A nanobody against S-adenosylmethionine tRNA ribosyltransferase

The target, S-adenosylmethionine tRNA ribosyltransferase from Actinomycetes (possibly a single domain): MTSALAAELRRIAGTGGAHAEEARIALHDGPVGQRLEAAIRALAGHRGPGSSTCPSDAARAVGGQDWRDLMDDARDVARRLASSGEVEITQRGKPVDPQADWRGPIRIRALDR

The starting nanobody: EVQLLESGGGEVQPGGSLRLSCAASGFTFSSSAMHWYRQAPGKQREWVSTIGSGGLTSYASSVKGRFTISRDNAKNTLYLQMSSLRAEDTAVYYCAKINTRRPRSSKNNYWGQGTLVTVKP

A model of the two together, with the target as the first chain:
Amino acid sequence: MTSALAAELRRIAGTGGAHAEEARIALHDGPVGQRLEAAIRALAGHRGPGSSTCPSDAARAVGGQDWRDLMDDARDVARRLASSGEVEITQRGKPVDPQADWRGPIRIRALDR
Amino acid sequence: EVQLLESGGGEVQPGGSLRLSCAASGFTFSSSAMHWYRQAPGKQREWVSTIGSGGLTSYASSVKGRFTISRDNAKNTLYLQMSSLRAEDTAVYYCAKINTRRPRSSKNNYWGQGTLVTVKP
């Protein structure tokens, strides 16, 4: 069964835009960590800084029915991207320390220029 | 060897401004994200701001709009411009380079010695 997140990535891949290659990487077979990273970049980037994604969006896009098994990996990828300054992690609408042990749901937001 | 050296701290009245600097060496500064953290007496160290290698920035809510992080890659220097300072900004400020390969590990995270900012009434 195709997830709505995989369908969103297919639409991004079809745009020919800045995030199309990341969307393709997320959709094709390959190392799970690379696919999750590409999914987060594509979803956060395409949705833009006025919106956000989350680790479960990436996990569902990549892992299908087994998505829960990928949640720790997806959170680790989110931390790596935030620590590199590529995205911002928020909880309850507020930016949080990329190095913190986030308890509970997080959002991942692309940064403004 | 990675070295980070903060400077620019001092005493300032509320509402005042300071600019902190962090001289970096021992790594490719222009390819690295850089961070400011602070630690007030009796409190845990808290994140202040991050700047990525491409110049994108993020800020803790407590400082957004008052502090500006910036970098000069030609001088291997990270900056924090602080304005509208308040008593709760009193802290030792640390420049940091965080290991992005293993961000949940403190191994190969690097911190400066810190510079003290005191906001006095």
């Amino acid at each position: 069964m195709t997830s709505a997140l995989a369908a969103e990535l297919r639409r991004i891949a079809g745009t020919g835009g800045a995030h199309a290659e990341e969307a393709r990487i997320a959709l094709h077979d390959g190392p799970v960590g690379q696919r999750l990273e590409a999914a987060i970049r594509a979803l956060a980037g395409h949705r833009g800084p006025g919106s956000s994604t989350c680790p479960s969006d990436a996990a569902r896009a990549v892992g299908g029915q087994d998505w829960r098994d990928l949640m720790d990996d997806a959170r680790d990828v989110a931390r790596r991207l935030a620590s590199s300054g590529e995205v911002e992690i928020t909880q309850r609408g507020k930016p949080v320390d990329p190095q913190a042990d986030w308890r509970g749901p997080i959002r991942i937001r692309a940064l403004d220029r | 060897e990675v070295q980070l050296l903060e400077s620019g701290g001092g005493e300032v009245q509320p509402g005042g401004s300071l600019r902190l600097s962090c001289a970096a060496s021992g790594f490719t500064f222009s390819s690295s994200a850089m961070h400011w953290y602070r630690q007030a007496p009796g409190k845990q160290r808290e994140w202040v701001s991050t700047i990525g290698s491409g110049g994108l920035t993020s800020y803790a809510s407590s400082v957004k709009g008052r502090f500006t992080i910036s970098r000069d890659n030609a001088k291997n220097t990270l900056y924090l411009q602080m304005s509208s300072l308040r008593a709760e900004d009193t802290a030792v400020y640390y420049c940091a380079k965080i290991n992005t390969r293993r961000p949940r590990s403190s191994k190969n995270n690097y911190w400066g010695q810190g510079t003290l900012v005191t906001v006095k009434p």

The site comprised a helical stretch of the target from D76 to S84, the strand residue E88, a loop from K94 to Q99, and the tail from L111 to R113. The binder's CDR1 and CDR3 lay against the helix, its framework residues Y37 and W47 met the loop, and CDR2 faced the strand and tail. Residues are numbered sequentially along each chain, not by an antibody scheme. Every structure and binding outcome described here was predicted by computation, not measured.

1. G54R+L56G, in CDR2, came out ahead in the prediction and became the incumbent. L56 had rested against target L111 and R113, whereas G56 only grazed target L111 and D112. Position 54 went from no steady contact to a faint one with target R113. These sparse contacts did not explain the gain, and neither change could be credited alone.

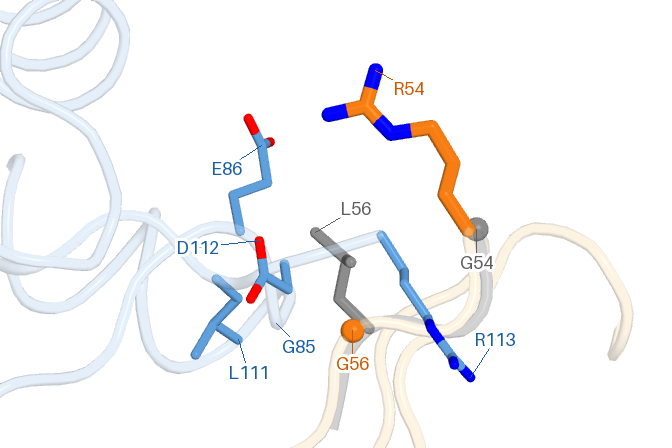
G54R+L56G is shown near target L111, D112 and R113, with old side chains in gray, new ones in orange and target residues in blue. Each close-up shows one of several predicted models, with close polar atoms joined by dashes; a bond that most other predictions lack is treated as absent in the text.

2. R104W, in CDR3, was predicted to be neutral and was not kept. The arginine had formed a salt bridge with target D76 and leaned on R79. Tryptophan lay against target D76 and R80 instead, while binder P103 lost its contacts with the helix. The new packing may have offset the losses.

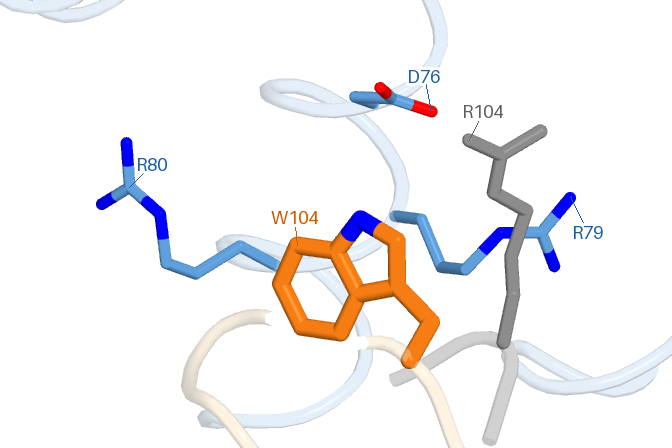
R104W is shown beside target D76, R79 and R80.

3. R54K+S58R+I98D was expected to be a far weaker binder than the incumbent. Binder S58, in CDR2, had hydrogen-bonded to target E88, and I98, in CDR3, had touched target Q99. The variant could not be placed reliably, so crowding at 58 and an ill-placed charge at 98 remained only possible causes.

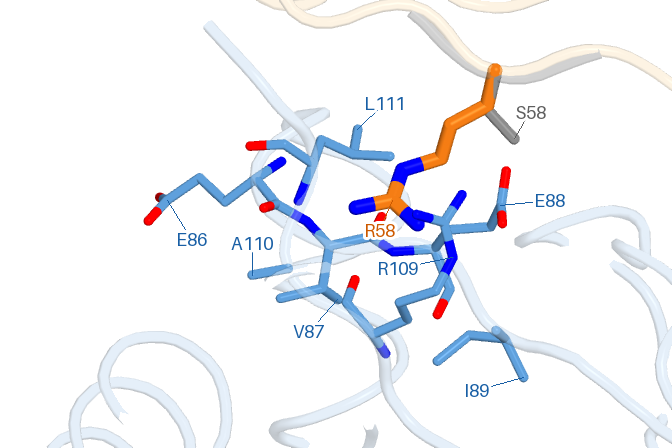
S58R is overlaid on the incumbent's pose, near target E88, R109 and L111.

4. R54D+G56V+P103Y came out far behind in the prediction. In the incumbent, R54 and G56 had merely brushed the target's tail, but P103 had lain against target R79 and R80 and made a backbone hydrogen bond to Q99. Replacing the rigid proline may have reshaped CDR3, although no dependable pose emerged to distinguish the three changes.

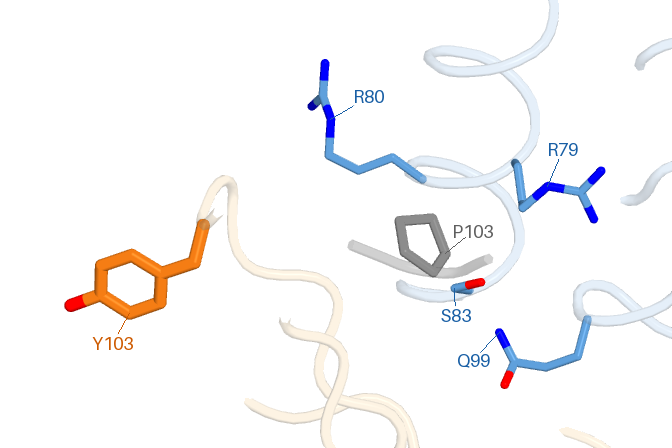
P103Y is overlaid on the incumbent's pose, with target R79, R80, S83 and Q99.

5. A33G, in CDR1, was predicted to stabilize the complex and was carried forward. Alanine had rested against target S84, and glycine formed a hydrogen bond with that residue, backbone to backbone. Removing the methyl group probably let the two main chains approach or align more favorably.

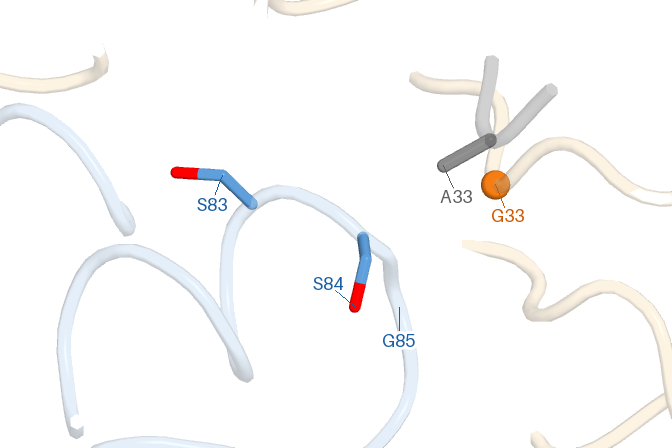
A33G is shown next to target S83, S84 and G85.

6. S58Y+I98L+P103Y was predicted to be deleterious, and the incumbent stood. Y58 reached target P95 but gave up serine's hydrogen bond to E88. L98 added a contact with target P98. Y103 lost proline's contact with target R79 and its backbone bond to Q99, and only skimmed D76. The added packing apparently did not repay the lost hydrogen bonds.

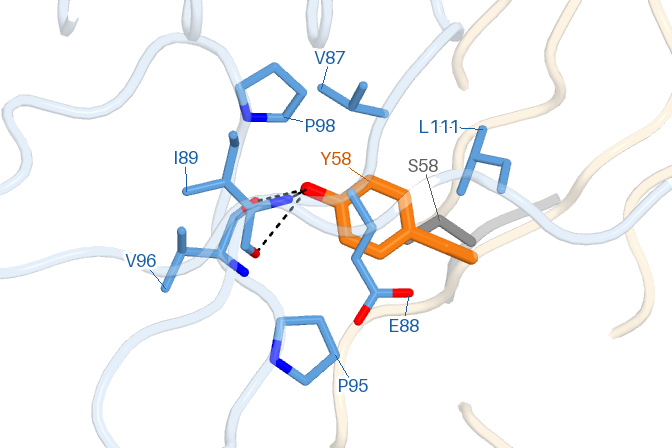
S58Y is shown among target E88, P95 and L111.

7. G52Y, in CDR2, was predicted to destabilize the complex severely. The glycine had sat just within reach of target S84 and G85, and with tyrosine there the binder had no reliable placement. Since this change came alone, the likely reading was that an aromatic ring did not fit.

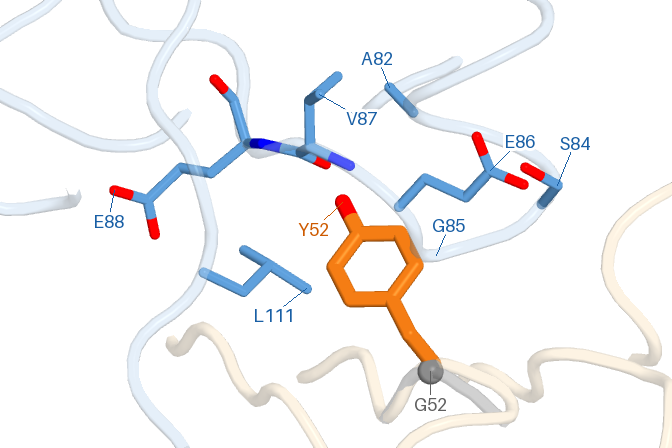
G52Y is overlaid on the incumbent's pose, near target S84, G85 and L111.

8. I98L+R101D+N109M, all in CDR3, was expected to be a stronger binder and became the incumbent. Position 98 kept its contact with target S83 and exchanged Q99 for S84. M109 lay against target Q99, to which asparagine had hydrogen-bonded, and position 101 made no steady contact before or after. Binder T100 and P103 lost helix contacts, but R104 gained a backbone hydrogen bond to target R80, and binder S106 bonded to target D76 and touched R79. The benefit may have come from this resettling of the whole loop.

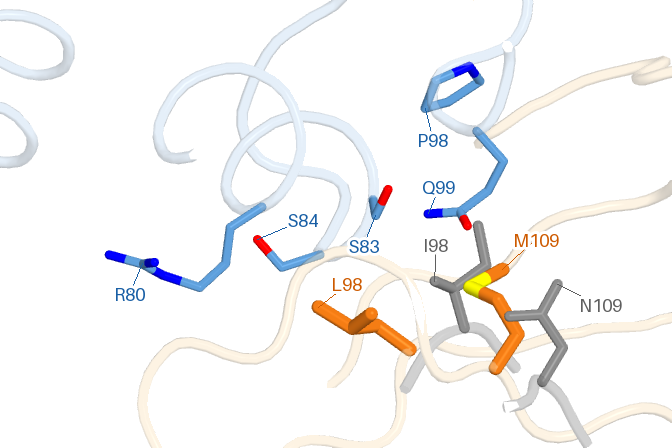
I98L and N109M are shown with target S83, S84 and Q99.

9. G56L+S106D+K107D came out behind in the prediction. The restored leucine met target P49, L111 and D112, but neither aspartate held a steady contact. Binder S106 had hydrogen-bonded to target D76 and Q99, and binder K107 had lain against target R79 despite their like charges. Two acidic side chains near target D76 may have driven this segment off the helix.

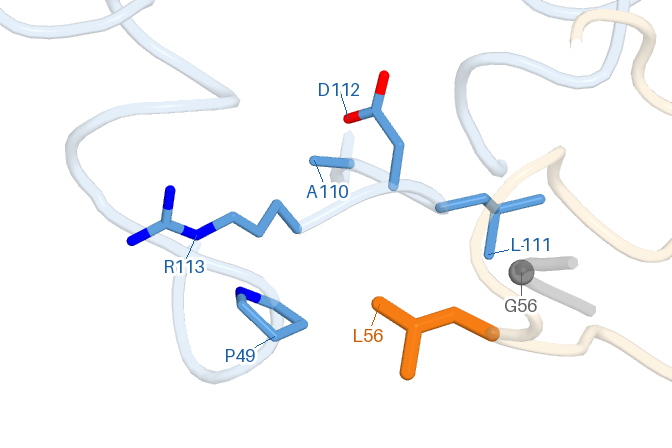
G56L is shown near target P49, L111 and D112.

10. G52L+L98F+R104K was predicted to be strongly deleterious. No trustworthy pose remained to inspect. Binder G52 had been close to target G85 and L111, and L98 had fitted against target S83 and S84, so added bulk at either position was a plausible cause.

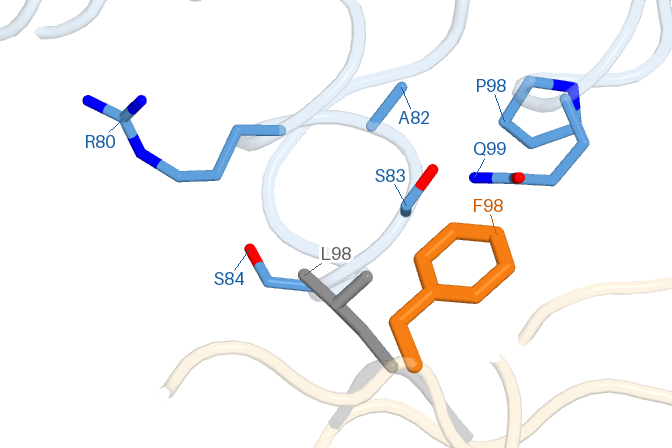
L98F is overlaid on the incumbent's pose, beside target S83, S84 and Q99.

11. R104K alone came out level in the prediction and was not adopted. Lysine lost the backbone hydrogen bond to target R80 and made only glancing contact with D76 and R80. This tolerance suggested that the previous round's loss arose mainly from G52L, L98F or both.

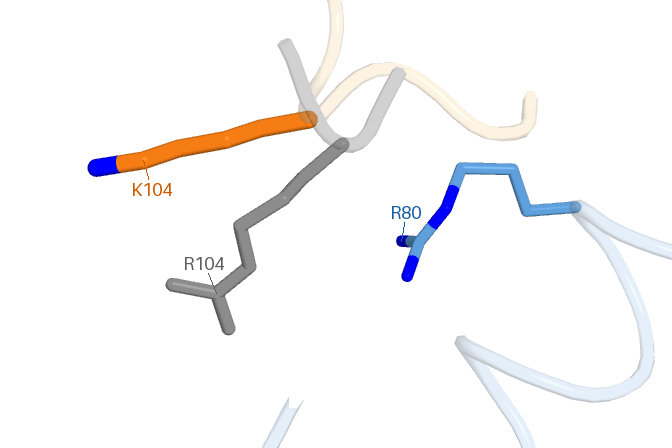
R104K is shown beside target R80.

12. S58N+D101E+M109N was expected to be a weaker binder. N58 still touched target E88 but no longer hydrogen-bonded to it, N109 scarcely reached target Q99, and E101 made no steady contact. CDR3 partly reverted: T100 returned to the helix, while R104 and S106 lost their bonds to target R80 and D76. The cost could have come from either loop.

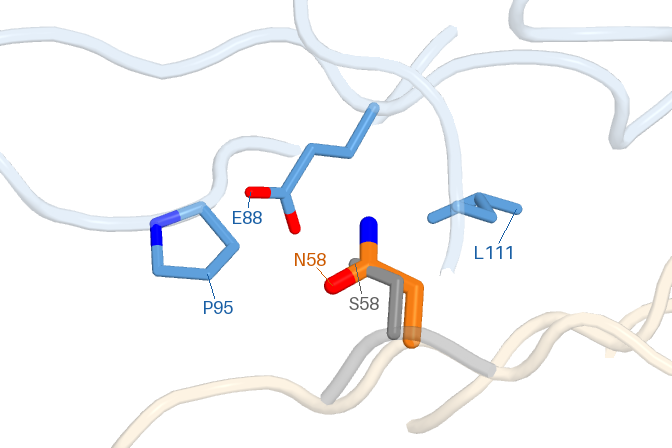
S58N is shown with target E88, P95 and L111.

13. R104D was predicted to be neutral, leaving the incumbent in place. Aspartate removed the like-charge pairing with target R80 but made no lasting contact of its own. Together with the tryptophan and lysine results, this implied that R104 contributed little on balance.

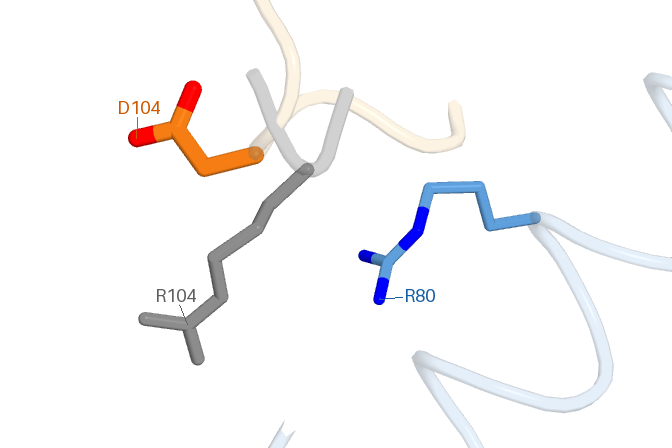
R104D is shown next to target R80.

14. T57N+L98N was predicted to destabilize the complex greatly. In CDR2, position 57 lost its main-chain hydrogen bond with target D112 and only grazed L111. N98 kept contact with target S83 but not S84, and CDR3 lost its bonds to target D76 and R80. A polar amide may have been a poor substitute for leucine in seating that loop, though the two changes were not separated.

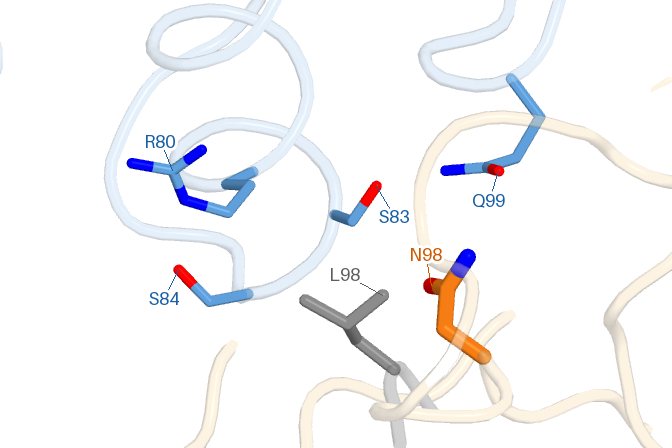
L98N is shown among target R80, S83, S84 and Q99.

15. G52A+R104H+S106D came out about even in the prediction and was not kept. A52 rested against target L111, and binder R54 and G55 gained backbone hydrogen bonds to target D112. H104 had no steady partner. D106 sat near the like charge of target D76, but formed a salt bridge with R79 and backbone bonds to S83 and Q99. Its contrast with round 9 suggested that the effect of aspartate here depended on neighboring residues.

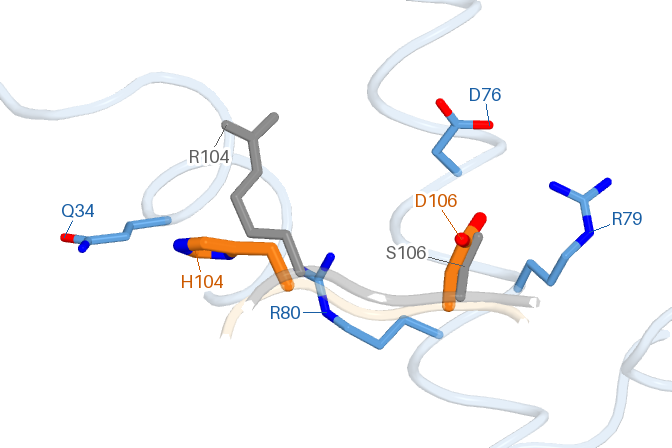
R104H and S106D are shown with target D76, R79 and R80.

16. T57H was predicted to be neutral, and the incumbent was retained. Histidine preserved the main-chain bond with target D112 and added another hydrogen bond to that residue's backbone, while binder R104 lost its bond to target R80. The extra bond brought no evident net benefit.

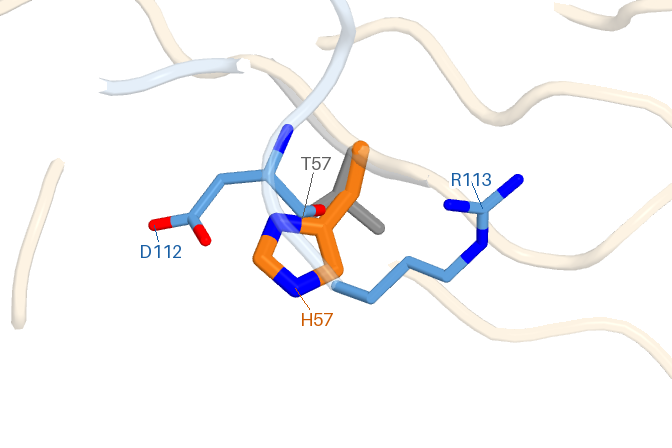
T57H is shown beside target D112 and R113.

The best design was the incumbent from round 8, which carried A33G+G54R+L56G+I98L+R101D+N109M. It was expected to be a far stronger binder than the starting nanobody, and its interface was modelled with confidence.

Its sequence: EVQLLESGGGEVQPGGSLRLSCAASGFTFSSSGMHWYRQAPGKQREWVSTIGSRGGTSYASSVKGRFTISRDNAKNTLYLQMSSLRAEDTAVYYCAKLNTDRPRSSKNMYWGQGTLVTVKP

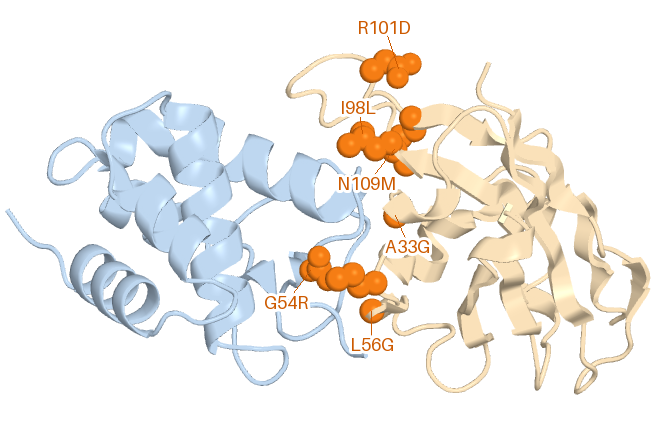
The final complex is shown with the target in pale blue, the binder in pale orange and the side chains that differ from the start as orange spheres.

The predictions favored a binder that brought its backbone close to this target. Binder G33 bonded to target S84, and binder position 57 to target D112, both through the main chain. Position 52 appeared to need glycine or alanine. The best design also had glycine at 56 and serine at 58, whose hydrogen bond to target E88 seemed worth preserving, although S58 was only ever replaced alongside other changes. Binder H35 bonded to target S83, Y37 bonded to target D97, and W47 covered target P95 to P98; these three were never varied.

In CDR3, the predictions favored a combination with leucine at 98 against target S83 and S84, methionine at 109 against target Q99, and a small polar residue at 106 on the helix. Position 104 tolerated aromatic, basic and acidic side chains. The clearest thing to avoid was bulk at 52. Charged, polar or aromatic residues at 98, tyrosine at 103, and paired aspartates at 106 and 107 were also suspect, having appeared only in combinations predicted to bind more weakly.